# Tuning a minibinder against a bacterial DUF3768 protein

The target is a bacterial protein containing a DUF3768 domain. Its binding site is mostly helical, rich in methionine and alanine, and bordered by a short strand.

Target sequence, possibly one domain of the protein: MHDTTDLSCARQRTERIALLNDAARQGRDRTARIVMTSGLLAEFSGDTVADSMMAQARLMAALRHCTFAPDSPERDFASMDVDGIKVLMKIDYFDTELAFGSEDPANPAMTRRVITLMRPADY

The starting minibinder, 64 residues long: MFILLQEFTQYKDKKEVFEIVKENISKDDLIDVIEKLKKFIKENGKIFASLLKILEEYYKENYS

Structure prediction before any mutation:
């Protein structure tokens, strides 16, 4: 009895969101932010500014290539291994003021994406 | 003071990057970053090539 057009529209919306999430994690969304927990950065930090920046570069490169399980059809959550350390990635959808959740994550004009990289212990 | 790499790439015009470098990164740190970023790009593709170019410009304008 269910309309296959409704299921197709829901899948189309999910894929629109996923494509926007891909853009954010690949550096193609200038309004997105990547945030790394202090615990995660401590796992990768060295003693110098350069060592800390290169740790962030490795995390961002891994983020670019991460893969997603079927239970994340919006591609908004992943687990990855970076330098032997397990890292979680989560994308949250906020309004343009970063005050509340976005009213429509499929509409980039209304949405600001925040990507959090963290250890499992930080989740 | 902790510096996130996305600050350099997300805030984004050359003038803003120059302010971050001026306020947070010594000459020796900048040399170290440039060297390591060149190696990173060689090994991982051009993910930060624009940033490397801006940092090299800063070095040329302020230290050579």
């Amino acid at each position: 009895m269910h309309d296959t057009t409704d299921l197709s529209c829901a899948r189309q919306r999910t894929e629109r969101i996923a494509l926007l999430n891909d853009a954010a994690r690949q550096g193609r969304d200038r309004t997105a932010r990547i945030v790394m927990t202090s615990g995660l950065l401590a796992e990768f930090s060295g003693d110098t500014v350069a060592d800390s920046m290169m740790a962030q570069a490795r995390l961002m490169a891994a983020l670019r290539h991460c893969t997603f399980a079927p239970d994340s059809p919006e591609r908004d959550f992943a687990s990855m291994d970076v330098d032997g350390i397990k890292v979680l990635m989560k994308i949250d959808y906020f309004d343009t003021e970063l005050a509340f959740g976005s009213e429509d994550p499929a509409n980039p004009a209304m949405t600001r994406r925040v990507i959090t990289l963290m250890r499992p212990a930080d989740y | 003071m902790f510096i996130l790499l996305q600050e350099f790439t997300q805030y984004k015009d050359k003038k803003e990057v120059f302010e971050i470098v001026k306020e947070n990164i010594s000459k020796d740190d900048l040399i170290d970053v440039i060297e390591k970023l060149k190696k990173f790009i060689k090994e991982n593709g051009k993910i930060f090539a624009s940033l490397l170019k801006i940092l090299e410009e800063y070095y040329k304008e302020n230290y050579s």

All structures and binding effects described here are computed predictions, not laboratory measurements. Each variant is built from the best design so far and compared with it.

## 1. Phe2 to Ile

The binder's Phe2 sits in a loop against the target's Leu41. Does isoleucine here weaken predicted binding?

Result: No, predicted binding is comparable, and Phe2 stays. Ile2 only grazes Leu41, which suggests that close packing here is not essential.

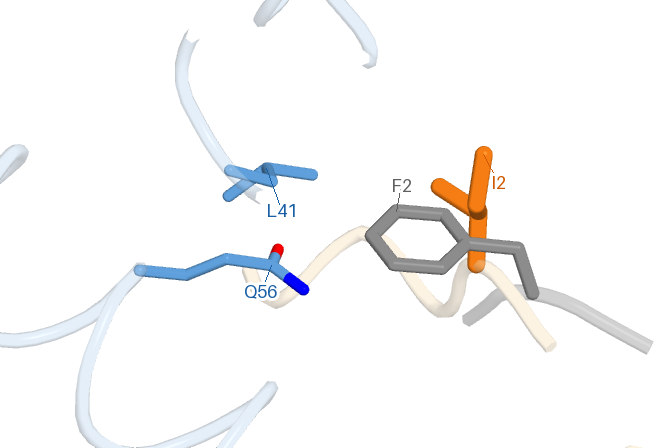
Phe2 to Ile, with the old side chain gray, the new one orange, and target residues Leu41 and Gln56 blue. Throughout, dashed lines are the polar contacts of just the one model drawn; some don't hold up in repeat predictions, and the text doesn't count them.

## 2. Gln6 to Thr, Gln10 to Glu, Asp29 to Trp

In the binder's first helix, Gln6 touches target Ile34 and hydrogen-bonds to its backbone, while Gln10 brushes target residues 32 to 34. Asp29, in the third helix, meets target Val49. Is this variant a poorer binder?

Result: Yes, it is predicted to be poorer and is dropped. Its placement on the target is uncertain, and no single edit can be blamed.

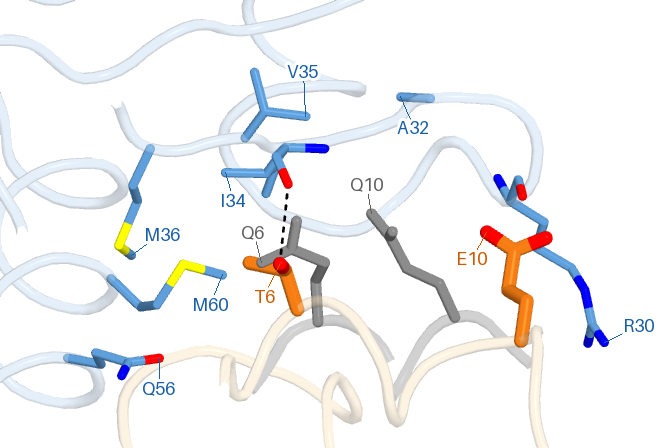
Gln6 to Thr and Gln10 to Glu, with target residues including Ala32, Ile34 and Met36.

## 3. Phe40 to Tyr

Phe40, in the binder's third helix, rests on target Ala57 and Arg58. Does binding go down with tyrosine?

Result: Yes, modelled binding goes down, so Phe40 stays. The new contacts are unclear, but tyrosine adds only a hydroxyl, which may be costly to bury here.

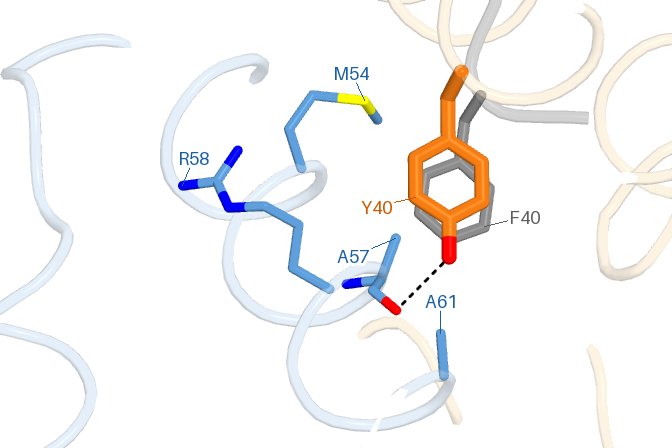
Phe40 to Tyr, with target Met54, Ala57, Arg58 and Ala61.

## 4. Gln10 to Met, Phe40 to Arg, Phe48 to Ile

The binder's Gln10 is peripheral, but Phe40 covers target Ala57 and Arg58, and the loop residue Phe48 meets target Ala57 and Met60. Is binding lower or higher after these edits?

Result: Far lower in the prediction, and none is kept. No reliable bound arrangement emerges. Losing both aromatic rings around Ala57 is a plausible cause.

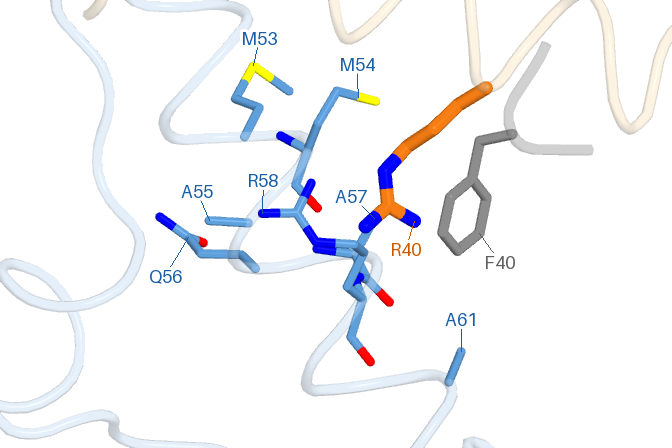
Phe40 to Arg, laid onto the earlier design's pose, with target residues including Ala57 and Arg58.

## 5. Tyr11 to Phe

The binder's Tyr11 lies in a loop without consistent target contact. Would the design bind more poorly with phenylalanine?

Result: No, computed binding is comparable, and the edit is set aside. Phe11 finds no lasting contact either, so the hydroxyl seems to matter little.

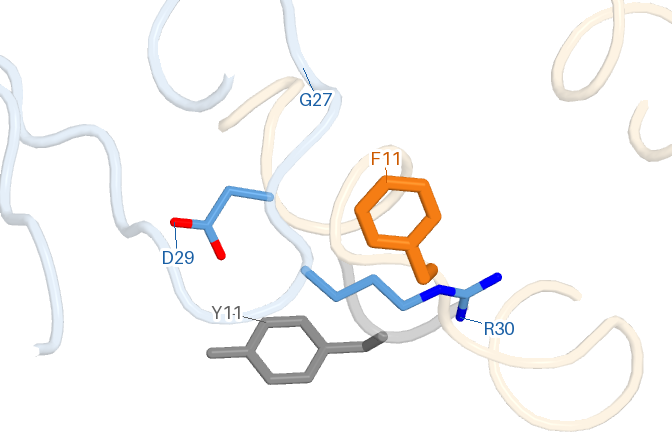
Tyr11 to Phe, the old binder laid onto the new pose, with target Gly27, Asp29 and Arg30.

## 6. Lys12 to Ser, Leu37 to Ile, Phe40 to Glu

The binder's loop residue Lys12 has no regular target partner. In its third helix, Leu37 touches target Met54, and Phe40 touches Ala57 and Arg58. Do these edits make a poorer binder?

Result: Yes, a far poorer one is predicted, and it is discarded. Its pose is unresolved. Swapping a hydrophobic ring for a charge may hurt, though the other edits could contribute.

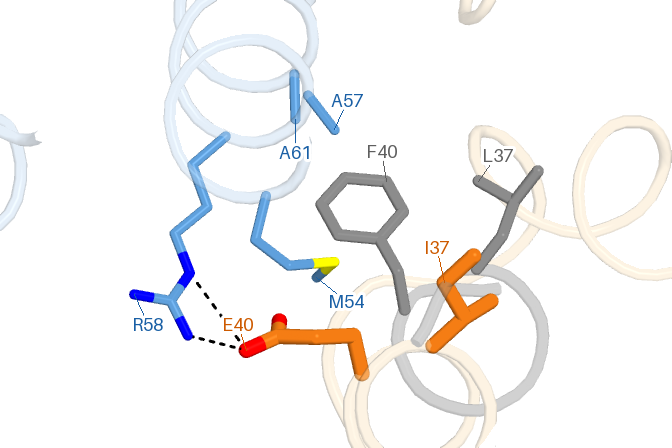
Phe40 to Glu and Leu37 to Ile, with target Met54, Ala57, Arg58 and Ala61.

## 7. Asp29 to Val, Val33 to Ile, Lys36 to Asn

Along the binder's third helix, Asp29 meets target Val49, and Val33 meets Ala50 and Met53. Lys36 lies against target Met54 and forms a salt bridge with Asp51. Does binding fall after these edits?

Result: Yes, predicted binding falls, and the starting design stands. The new contacts cannot be trusted. Asparagine cannot form the salt bridge, which is one possible explanation.

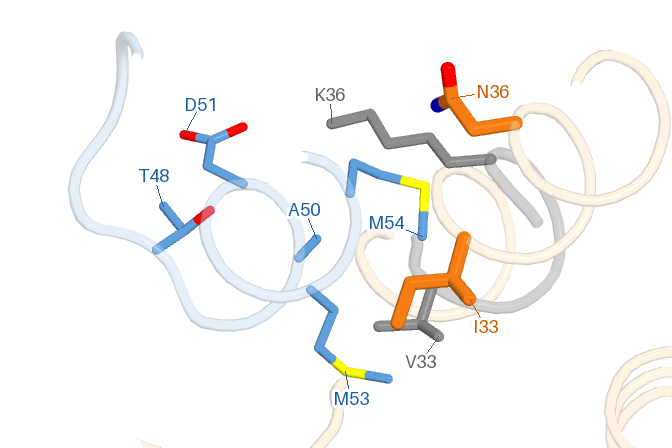
Val33 to Ile and Lys36 to Asn, with target residues including Ala50, Asp51, Met53 and Met54.

## 8. Leu37 to Pro

Leu37 reaches from the binder's third helix to target Met54. Is binding lower or higher with proline?

Result: Computed binding is far lower, so Leu37 stays. The binder has no dependable placement. Proline lacks the backbone NH that a helix needs, so it probably distorts this one.

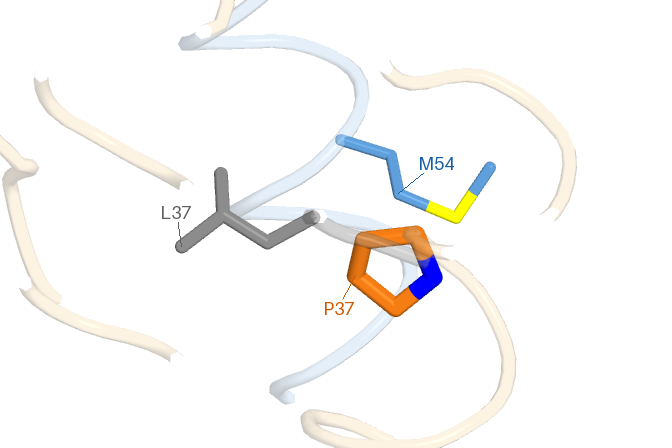
Leu37 to Pro, with target Met54.

## 9. Lys12 to Met, Asp32 to Val, Val33 to Thr

The binder's Lys12 makes no stable target contact. Its Asp32 and Val33 both touch target Ala50, and Val33 also reaches Met53. Does this variant bind more weakly?

Result: Yes, much more weakly in the prediction, and it is dropped. The bound geometry is uncertain. Threonine's hydroxyl may suit this nonpolar patch badly, but its effect is not isolated.

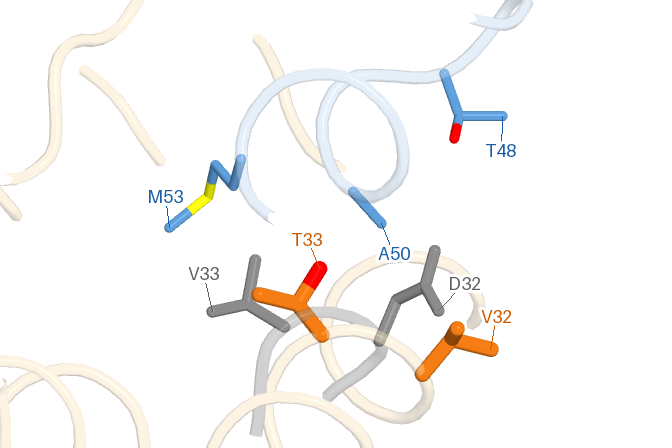
Val33 to Thr and Asp32 to Val, with target Thr48, Ala50 and Met53.

## 10. Gln6 to Tyr

The binder's Gln6 lies against target Ile34 and hydrogen-bonds to its backbone. Is the tyrosine variant a poorer binder?

Result: No, it is predicted to be equivalent, and Gln6 stays. Tyr6 loses the hydrogen bond but touches Ile34, Met36 and Met60. Binder Ile47 also reaches target Met60, while binder Phe8 leaves Met53. These gains and losses may cancel.

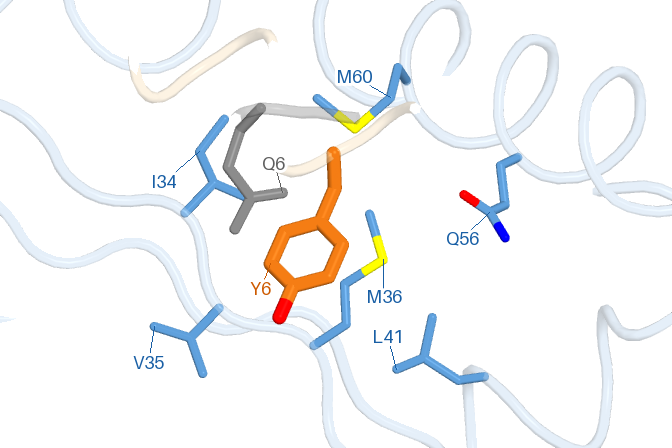
Gln6 to Tyr, with target residues including Ile34, Met36 and Met60.

## 11. Asp32 to Pro, Leu37 to Arg, Phe40 to Ile

All three sit in the binder's third helix: Asp32 against target Ala50, Leu37 against Met54, and Phe40 against Ala57 and Arg58. Does binding go down?

Result: Yes, modelled binding drops sharply, and the edits are discarded. With no trustworthy pose, the suspects are a proline in the helix, a charge beside Met54 and the lost ring.

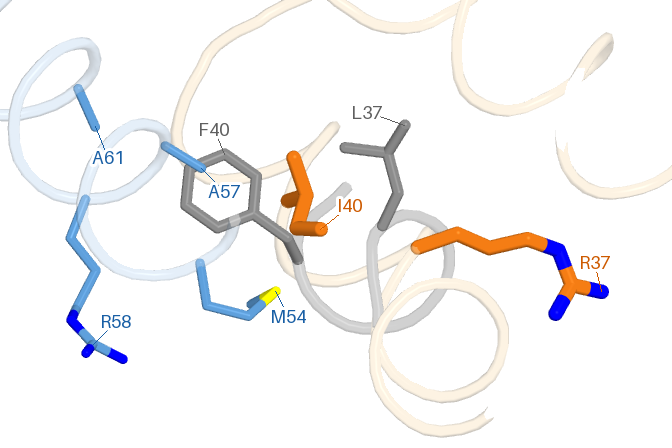
Phe40 to Ile and Leu37 to Arg, with target Met54, Ala57, Arg58 and Ala61.

## 12. Tyr11 to Ala

The binder's loop residue Tyr11 has no persistent contact with the target. Is binding lower or higher with alanine?

Result: Predicted binding is higher, making this the best design so far. The backbone of Ala11 hydrogen-bonds to target Arg30. Since phenylalanine made little difference, removing the bulky ring may be what lets the loop approach.

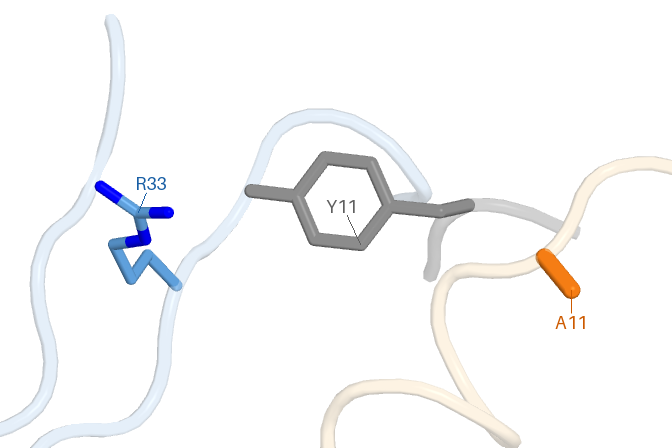
Tyr11 to Ala, with target Arg33.

## 13. Ile3 to Gln

With Ala11 in place, the binder's loop residue Ile3 nestles against target Val35, Met36 and Gln56. Does glutamine make it bind more poorly?

Result: No, it is predicted to bind more strongly, and Gln3 is carried forward. It still touches Val35 and Met36, and hydrogen-bonds to the backbone of Ile34 and Met36. Its amide seems well suited to this strand, even though binder Gln6 loses its own bond to Ile34.

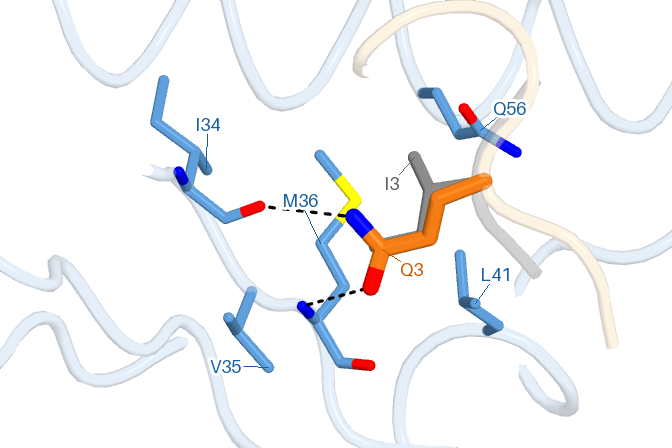
Ile3 to Gln, with target residues including Ile34, Val35 and Met36.

## 14. Leu37 to Phe

The binder's helical Leu37 leans on target Met54. Is the phenylalanine variant a poorer binder?

Result: No, it is equivalent in the prediction, and Leu37 stays. Phe37 touches both Met53 and Met54. Binder Gln6 regains its bond to target Ile34 and meets Arg33, to which binder Gln10 now hydrogen-bonds. The added contacts do not explain the level outcome.

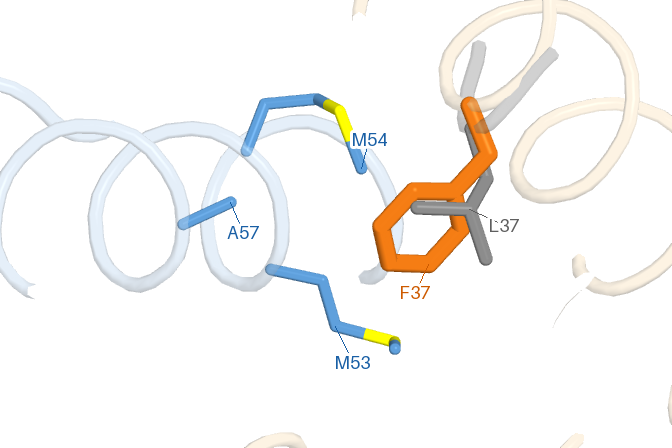
Leu37 to Phe, with target Met53, Met54 and Ala57.

## 15. Phe2 to Glu, Phe8 to Leu, Val33 to Ile

The backbone of binder Phe2 now hydrogen-bonds to target Gln56. Phe8, in the first helix, touches target Met53, while Val33 touches Ala50 and Met53. Does binding decline after these edits?

Result: No, computed binding rises, and all three are kept. Glu2 retains the backbone bond and rests on target Leu41, Leu8 only skims Met53, and Ile33 keeps valine's partners. Binder Leu5 gains contact with Met53 but loses its backbone bond to Gln56, and binder Gln6 bonds to Ile34 again. Packing around Met53 may improve, but no single edit earns the credit.

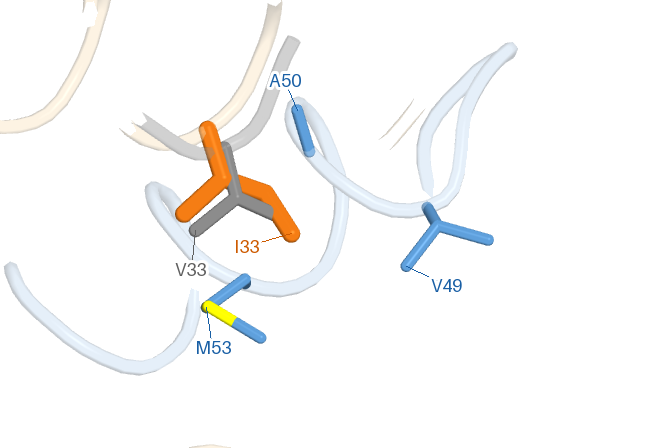
Val33 to Ile, with target Val49, Ala50 and Met53.

## 16. Thr9 to Val

Thr9, in the binder's first helix, makes only glancing contact with target Met60. Is binding lower or higher with valine?

Result: Neither; predicted binding is essentially the same, and Thr9 stays. Val9 just brushes target Arg30, suggesting a peripheral position. Binder Gln3 gains contact with target Val35, while Gln6 loses its bond to Ile34.

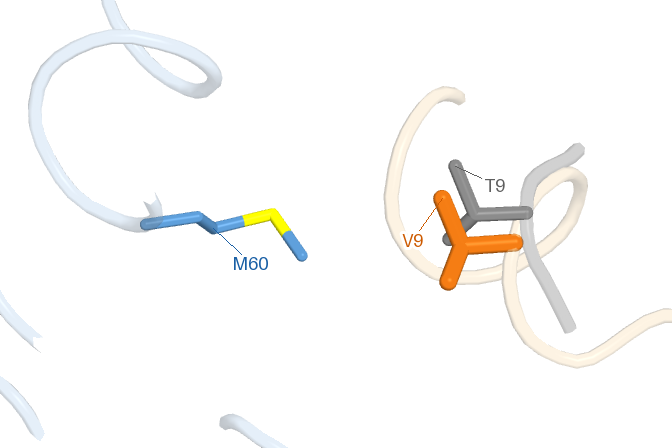
Thr9 to Val, with target Met60.

## What this target wants from a binder

The best design overall is variant 15, carrying Phe2 to Glu, Ile3 to Gln, Phe8 to Leu, Tyr11 to Ala and Val33 to Ile. It is predicted to bind far better than the start, with a confidently modelled interface.

Its sequence: MEQLLQELTQAKDKKEVFEIVKENISKDDLIDIIEKLKKFIKENGKIFASLLKILEEYYKENYS

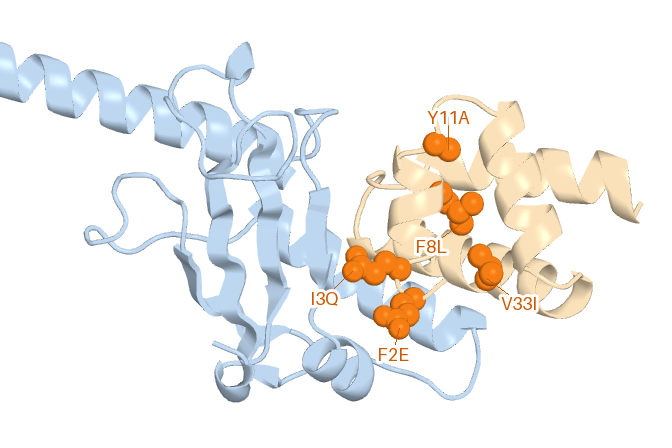
The final complex, with the target pale blue, the binder pale orange, and side chains that differ from the start as orange spheres.

Against the target's helical face, the predictions favor hydrophobic side chains. Binder Ile33 covers Ala50 and Met53, and leucine or phenylalanine at position 37 covers Met54. Binder Leu5, Phe40 and Phe48 surround target Ala57, with Ile47 on Ala61 and Arg64. Binder Lys36 adds a salt bridge to target Asp51, though it is never tested alone.

Along the target's strand, they favor hydrogen bonds to the backbone, notably from glutamine at binder position 3. Position 6 accepts glutamine or tyrosine, and position 11 does better with a small alanine than with an aromatic ring.

They disfavor proline at binder position 37 and even the modest change of Phe40 to tyrosine; every variant that replaces Phe40 fares worse. Polar or charged residues at positions 33, 37 and 40 also look best avoided, although that evidence comes mostly from combined edits.